# Reading an antibody interface with acylphosphatase

The target is an acylphosphatase from Betaproteobacteria: MATSERVCRHLSIHGRVQGVWYRESMRQFAESRAITGWVRNRMDGSVEAMVQGAPEAVEAIIRWAHRGPEAAQVDRVDVSAGDGDFPTFEKRTTG

The starting binder is an antibody Fv: VH: QVQLVQSGGGVVQPRRSLRLSCAASGFTSKFSQMHWVRQAPGKGLEWVAVITQKLKYKYYADSVKGRFTVSRDNSKNTLYLQMNSLRAEDTSVYYCARVAPKLDEPLPNGTMFDTWGQGTLVTVSS VL: QPVLTQPPSASGSPGQRVTISCSGSSSNIGVNFVNWYQQLPGTAPKLLIYSNDKRASGVPDRFSGSKSGTSASLAISGLQSEDEAVYYCAADDDDSDEPGVFGGGTKLTVL

Folding the sequences together gives this model.
Amino acid sequence: MATSERVCRHLSIHGRVQGVWYRESMRQFAESRAITGWVRNRMDGSVEAMVQGAPEAVEAIIRWAHRGPEAAQVDRVDVSAGDGDFPTFEKRTTG
Amino acid sequence: QVQLVQSGGGVVQPRRSLRLSCAASGFTSKFSQMHWVRQAPGKGLEWVAVITQKLKYKYYADSVKGRFTVSRDNSKNTLYLQMNSLRAEDTSVYYCARVAPKLDEPLPNGTMFDTWGQGTLVTVSS
Amino acid sequence: QPVLTQPPSASGSPGQRVTISCSGSSSNIGVNFVNWYQQLPGTAPKLLIYSNDKRASGVPDRFSGSKSGTSASLAISGLQSEDEAVYYCAADDDDSDEPGVFGGGTKLTVL
């Protein structure tokens, strides 16, 4: 039974975002807010993520994504509708 | 002068715990990214853990994740590595190391260890 | 296979020039700075070269670093007996999120 709405968003994250613990920091944030989905590095130097959870939690991780961990320099986060049903939040291999 | 002085090593049995200390002087460690790096006897250097300066993020190598915890006591200017569930393969000299502070503001990109502790031997023997 | 590959050993006579290679990939050396560390016998590592080609404070001019593509090189000219040590290259690896991934080390012997 869905007692609260859940949303899913796709993020494309650009800047100096690889090699700065962006993925692990996102995973730690996601776990603290019951967010599921995944995150990976892309071959073009960007980070890609799918984030799913309560609307306010998803908004919070998107706000966090614009800042990132302290070593990151995030230039842009492109947010679009996501899809899928994810039981956990995982780090995926580069693709 | 900038120094890192280590203590807390020794011989322990497998599945036991040990805490390493790394006392900083000549700088305030909470404003620096601080790491642990280890070296098994006759082997190369292996990164272990970091605690970041500003947001206190903590990151670990997969080989120690869930077993080791890095922490910092700002009142003592001291970095710690708590090692639980020790295994024989954790036998190493453990070094603490500081990442150099930002010298050129725009792009301090990359991990540069400018200061190392003297090393502390941990032996896990059965 | 190690992420950064170094020859396990190198040698030279006093006064000669020796180079030590470090081979990586597009996820580390290709996009990140390379540092070099010197580890004298029984001591902690010490920063030698940073940001590919810059000498740390107190490092003599005879040490130099360079980077091309996904490879880096440490050169030691005018080799001296005190240069006998293990030399490690290191770079961050964007794929593993591991900072300062070290090469396997090169033991330099001065003959």
């Amino acid at each position: 039974m869905a007692t609260s709405e859940r949303v899913c968003r796709h993020l494309s994250i650009h800047g100096r975002v690889q090699g700065v613990w962006y993925r692990e920091s996102m995973r730690q944030f996601a776990e603290s807010r019951a967010i599921t989905g995944w995150v990976r590095n892309r071959m073009d130097g960007s980070v890609e993520a799918m984030v799913q959870g309560a609307p306010e939690a998803v908004e919070a991780i998107i706000r966090w994504a614009h800042r990132g961990p302290e070593a990151a320099q995030v230039d842009r986060v492109d947010v679009s509708a996501g899809d899928g049903d994810f039981p956990t939040f995982e780090k995926r291999t580069t693709g | 002068q900038v120094q890192l002085v280590q203590s807390g090593g020794g011989v322990v049995q497998p599945r036991r715990s040990l805490r390493l200390s790394c006392a900083a002087s000549g700088f305030t460690s909470k404003f620096s990214q601080m790491h642990w790096v280890r070296q098994a006897p006759g082997k190369g250097l292996e990164w272990v853990a970091v605690i970041t300066q500003k947001l206190k993020y903590k990151y670990y190598a997969d080989s120690v994740k869930g077993r080791f915890t890095v922490s910092r006591d700002n009142s003592k200017n001291t970095l710690y590595l708590q090692m639980n569930s020790l295994r024989a393969e954790d036998t190493s000299v453990y070094y603490c190391a500081r990442v150099a502070p930002k010298l050129d503001e725009p792009l301090p990109n990359g991990t540069m260890f400018d200061t190392w502790g003297q090393g502390t031997l941990v032996t896990v023997s059965s | 296979q190690p992420v950064l590959t170094q020859p396990p050993s190198a040698s030279g006579s006093p006064g000669q020039r020796v180079t030590i290679s470090c081979s990586g990939s597009s996820s580390n050396i290709g996009v990140n700075f390379v540092n070099w560390y010197q580890q004298l016998p029984g001591t902690a590592p010490k920063l030698l070269i940073y940001s590919n080609d810059k000498r740390a404070s107190g490092v003599p001019d005879r040490f130099s670093g360079s980077k091309s593509g996904t490879s880096a090189s440490l050169a030691i000219s005018g080799l001296q007996s005190e240069d006998e040590a293990v030399y490690y290259c290191a770079a961050d690896d964007d794929d593993s999120d591991e900072p300062g991934v070290f090469g396997g080390g090169t033991k330099l012997t001065v003959l």

The site includes target loop residues Q18, G19, W21 and G68 to A71, helix residues R23, E24, S25, Q28 and W64, strand residues R16 and N41, and K91 and T94 near the C-terminus. Binder residues carry a VH or VL label, and numbering is sequential along each chain.

All structures and binding effects here are model predictions, and experiments might show otherwise. The starting design has no reliable placement on the target, and each variant is built on and compared with the best design so far.

## CDR-H2, CDR-H3 and CDR-L3

Problem: What does VH K54R/N109W do to the starting design?

Solution: Computed binding goes down. Neither design docks reliably, so contacts cannot say why.

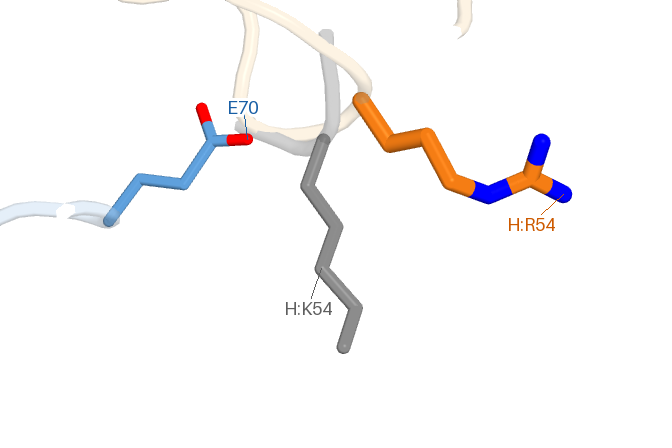
VH K54R near target E70, with the old side chain gray, the new one orange and target residues blue. In every panel, a dashed line is a polar contact in that particular model; a bond that most other predictions lack is treated as absent in the text.

Problem: What if VL D94N replaces an acid with an amide in CDR-L3?

Solution: The calculation favors it, and it is carried forward. A definite pose appears, with VL N94 resting against Q18 and G19 and its backbone hydrogen-bonding to R23 and N41. This patch may prefer a neutral side chain.

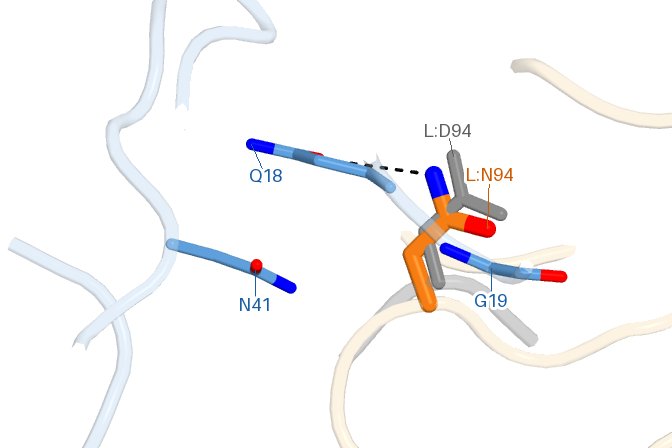
VL D94N with target Q18, G19 and N41.

Problem: How does the neighboring VL D95N fare together with VH T52R?

Solution: The pair is predicted to be very damaging. VH T52 hydrogen-bonds to E70, and VL D95 to T94 and, through its backbone, R23; the variant has no dependable pose. Arginine complements E70 in charge but may not fit.

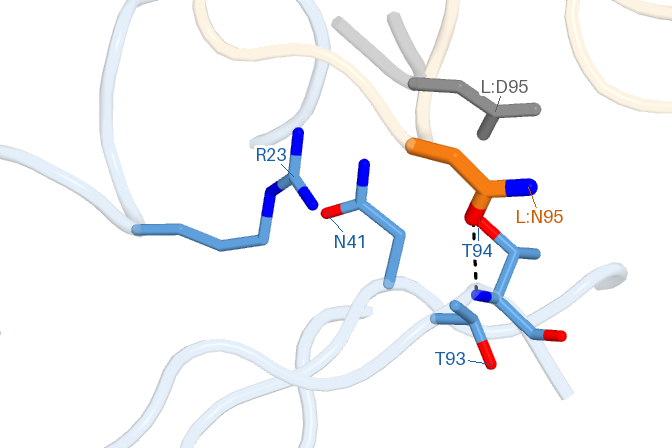
VL D95N with target R23, N41 and T94.

Problem: What follows from VH L55I with VL N94R?

Solution: Computed binding falls, and docking becomes uncertain. Branching near the backbone could disturb the grip of VH L55 on E70, or arginine could crowd Q18 and G19.

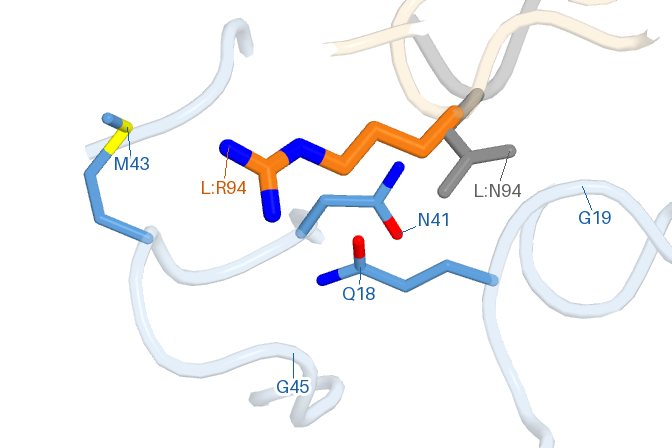
VL N94R with target Q18, G19 and N41.

Problem: And VH T52R/K56Y, both in CDR-H2?

Solution: The calculation strongly disfavors it, and the pose dissolves. VH K56 only grazes E70, so the hydrogen-bonding VH T52 is the likelier loss.

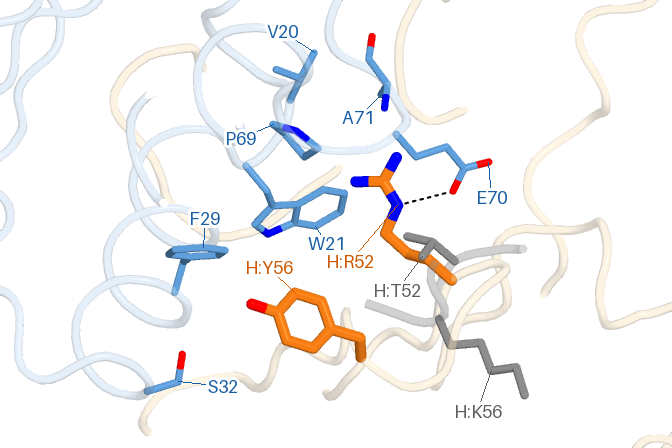
VH T52R/K56Y with target W21, P69, E70 and A71.

Problem: What happens with VH L55W/Y59W plus VL S96G?

Solution: Computed binding drops sharply, leaving no trustworthy pose. VH Y59 lies against W21 and E24 and hydrogen-bonds to S25, and tryptophan lacks its hydroxyl. Added bulk beside E70, or a looser CDR-L3 near R23, could also contribute.

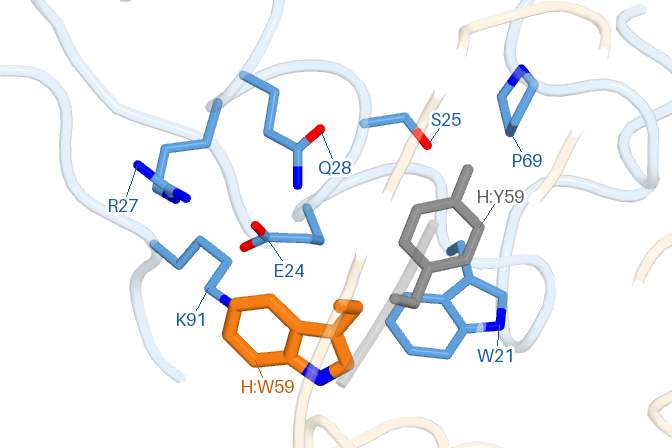
VH Y59W with target W21, E24 and S25.

Problem: How is VH V50I/Y57N/N109M received?

Solution: It is heavily disfavored by the calculation, with no settled placement. The original residues all meet the target: VH V50 touches W21, VH Y57 covers P69 and hydrogen-bonds to W64, and VH N109 hydrogen-bonds to R16. Asparagine probably cannot match tyrosine's reach.

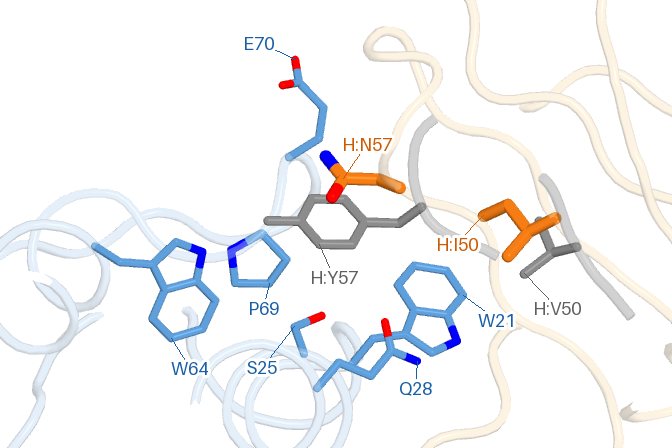
VH Y57N/V50I with target W21, W64 and P69.

Problem: What about VH T52N/K54Y/G110W?

Solution: These substitutions are predicted to be severely damaging, and the pose is lost. VH T52 and the VH K54 backbone both hydrogen-bond to E70, while VH G110, which skims R16, may leave little room for tryptophan.

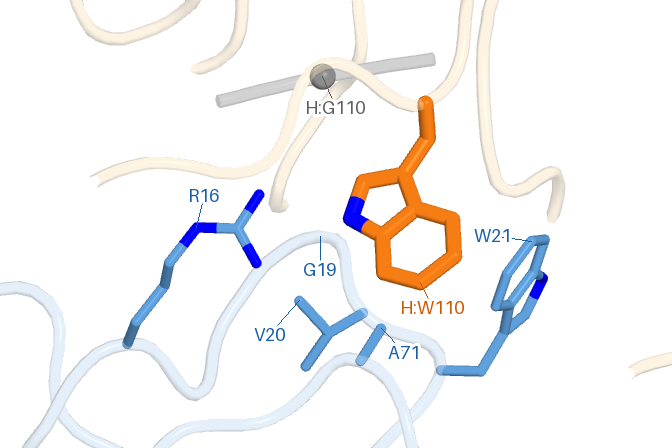
VH G110W, laid onto the earlier design's pose, with target R16, G19 and W21.

## Around target W21 and E70

Problem: What comes of two smaller residues, VH Q53S and VL P99G?

Solution: Computed binding goes up, and both are kept. VH S53 retains the backbone hydrogen bond to E70 and replaces glutamine's packing with a side-chain hydrogen bond. That may outweigh the fainter contact with W21 at VL G99, though neither substitution is tested alone.

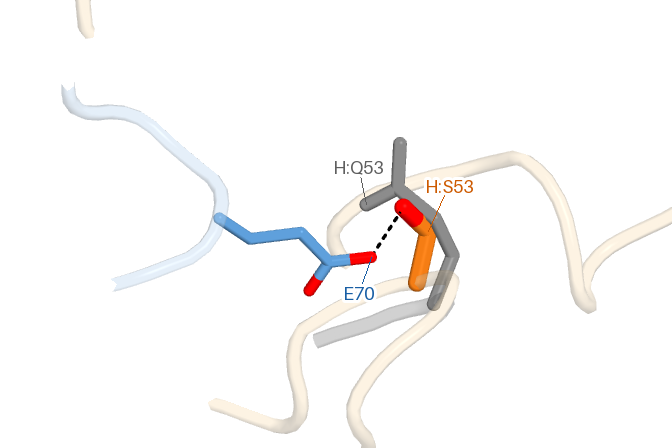
VH Q53S with target E70.

Problem: Where does VH Q33L/L55R lead?

Solution: The calculation disfavors it by a wide margin. VH L33 loses glutamine's contact with W21. VH R55, despite its positive charge, only brushes E70, giving up leucine's packing and backbone hydrogen bond. VH Y57 also leaves P69.

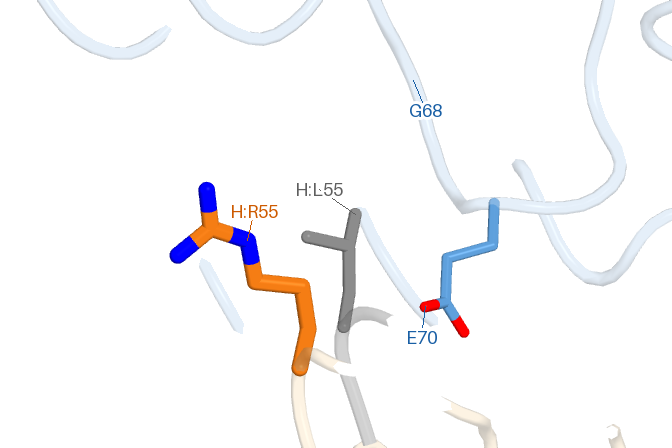
VH L55R with target G68 and E70.

Problem: What does VH G110P do alone?

Solution: It is predicted to be damaging. Proline adds light contact with G19 and W21 where glycine now has nothing steady, and VH Y57 gains packing on E70. These contacts do not explain the decline; perhaps CDR-H3 needs glycine's flexibility.

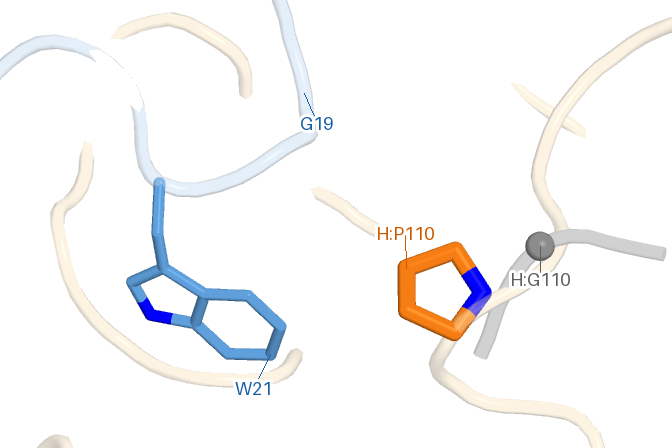
VH G110P with target G19 and W21, the old binder laid onto the new pose.

Problem: How does VH Q33F/L107F with VL E98N compare?

Solution: The set is predicted to be advantageous and is carried forward. VH F33 extends contact from W21 to E70 and A71. Unlike the leucine it replaces, VH F107 lies against R16 and adds a backbone hydrogen bond to it. VL N98 still just brushes W21. Aromatic rings suit both tryptophan and arginine, so the phenylalanines plausibly help.

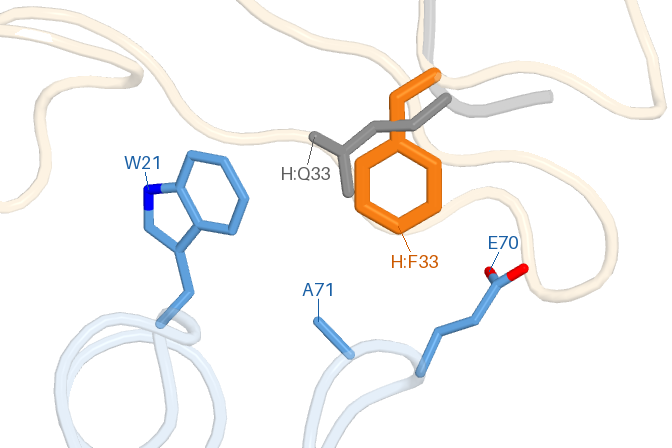
VH Q33F with target W21, E70 and A71.

Problem: What is the effect of VH H35V/T52K?

Solution: Computed binding plunges, and no reliable pose remains. VH H35 is only at the edge of W21, whereas VH T52 bonds to E70. Arginine, asparagine and lysine here all accompany large losses, suggesting a need for compact threonine, although other substitutions always come along.

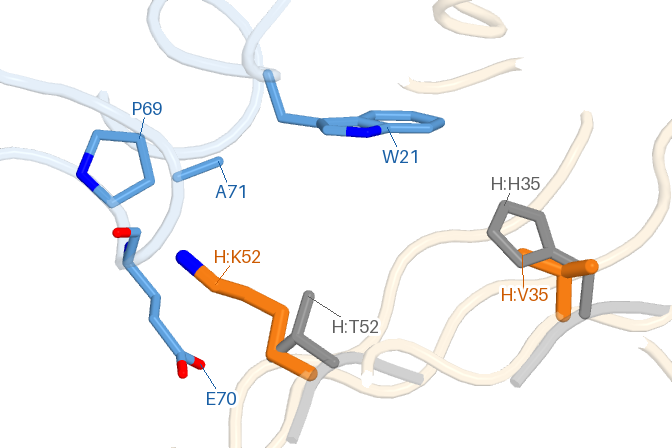
VH T52K/H35V with target W21, E70 and A71.

Problem: What results from VH S53G/L55Y with VL D95T?

Solution: The calculation strongly disfavors it. VH G53 loses the side-chain bond to E70, and VL T95 loses aspartate's bonds to N41 and T94. VH Y55 gains packing and a hydrogen bond with R67, and VL D97 a salt bridge with R23, but these apparently do not compensate.

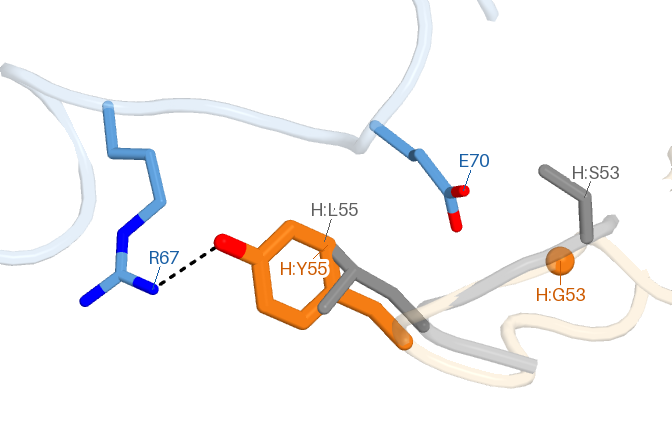
VH L55Y/S53G with target R67 and E70.

Problem: And VH L55F with VL N94H?

Solution: Computed binding goes down steeply. VH F55 keeps the backbone bond to E70 but loses leucine's packing. VL H94 retains asparagine's contacts and adds a hydrogen bond to Q18, while VL D97 pairs with R23. The lost packing is one suspect, but the contacts hardly explain so large a fall.

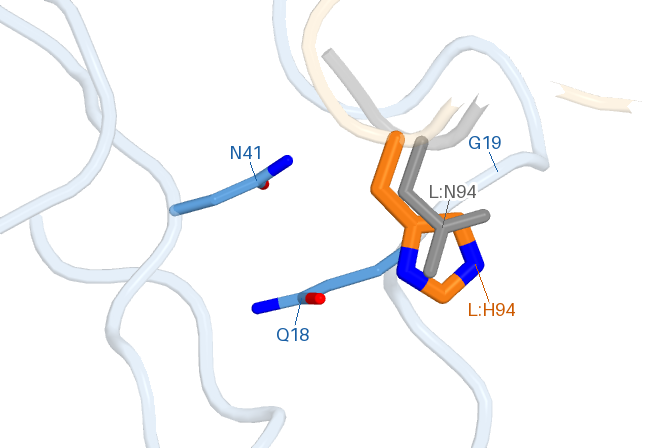
VL N94H with target Q18, G19 and N41.

Problem: What if one aromatic replaces another, in VH F33Y/Y57W?

Solution: This variant is disfavored by the calculation. VH Y33 stays on W21 but trades packing on E70 and A71 for a hydrogen bond to E70. VH W57 shifts to S25 and Q28, abandoning W64 and P69. New contact between VH W47 and W21 seems insufficient to offset these losses.

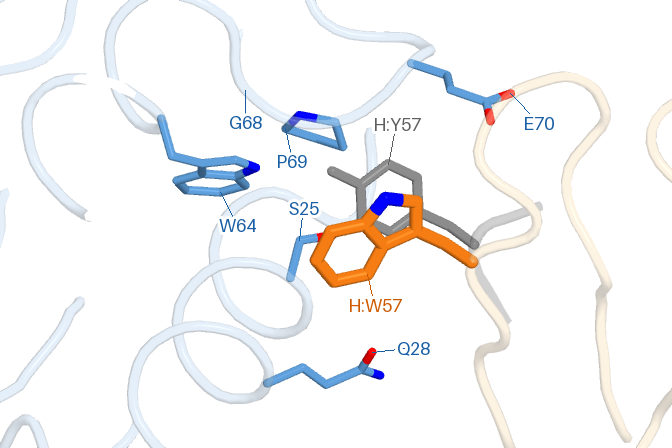
VH Y57W with target S25, Q28, W64 and P69.

## CDR-H3 and the VL loops

Problem: What does VH T111A with VL A56P change?

Solution: The pair is predicted to be tolerated, with binding about the same, and is not kept. Neither position steadily touches the target before or after, though VH Y59 loses packing on S25.

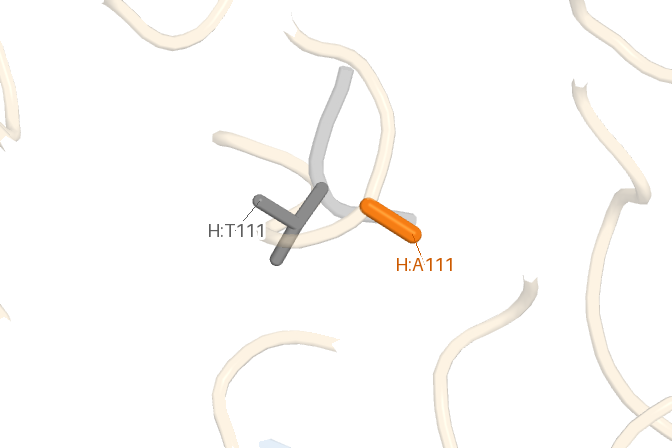
VH T111A, with no target residue close enough to draw.

Problem: What about replacing two acids, through VH E105L and VL D92T?

Solution: Computed binding rises, and both are kept. VL T92 settles against G19, where aspartate has no steady contact, and VH Y57 gains packing on S25. VH L105, like the glutamate, makes no lasting contact. The new packing or the reduced negative charge could be responsible.

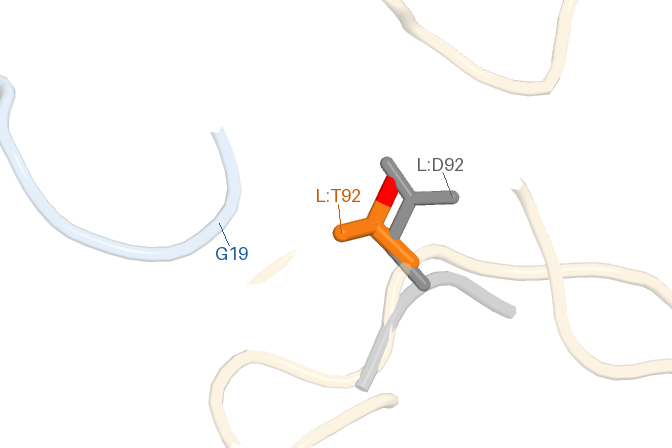
VL D92T with target G19.

## What this target wants

The best design overall is predicted to bind far better than the start, with a well-defined interface. It carries VH Q33F/Q53S/E105L/L107F and VL D92T/D94N/E98N/P99G: VH: QVQLVQSGGGVVQPRRSLRLSCAASGFTSKFSFMHWVRQAPGKGLEWVAVITSKLKYKYYADSVKGRFTVSRDNSKNTLYLQMNSLRAEDTSVYYCARVAPKLDLPFPNGTMFDTWGQGTLVTVSS VL: QPVLTQPPSASGSPGQRVTISCSGSSSNIGVNFVNWYQQLPGTAPKLLIYSNDKRASGVPDRFSGSKSGTSASLAISGLQSEDEAVYYCAATDNDSDNGGVFGGGTKLTVL

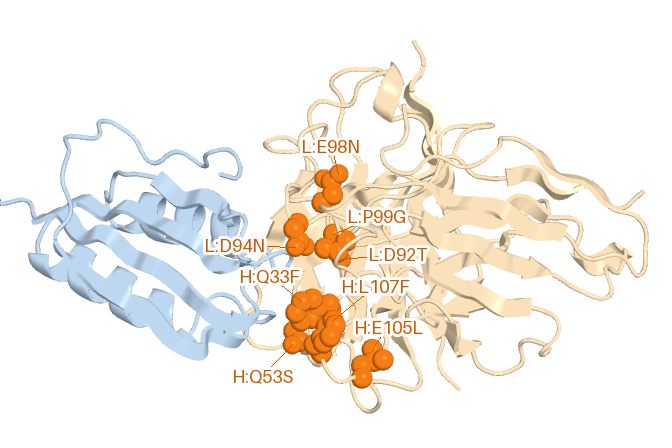
The final complex, with the target pale blue, the binder pale orange and side chains that differ from the start as orange spheres.

Around E70, the predictions favor small hydroxyl side chains at VH T52 and VH S53, backbone hydrogen bonds from VH S53 through VH L55, and leucine packing at VH L55. W21 is enclosed by VH F33, VH V50 and VH Y59. Tyrosines supply both packing and hydrogen bonds, VH Y57 to W64 and VH Y59 to S25, while VH F107 and VH P108 cover R16.

In CDR-L3, the predictions favor compact, neutral VL T92 and VL N94 beside G19; the asparagine is the only gain isolated by a single substitution. Acids still have a place: VL D95 bonds to N41 and T94, and VL D97 forms a salt bridge with K91.

The calculation disfavors proline at VH 110 and, within combined substitutions, longer side chains at VH 52 and every tested replacement of VH L55, VH Y57, VH Y59, VL N94 or VL D95. Around E70, fit and hydrogen-bond geometry appear to matter more than added positive charge or bulk.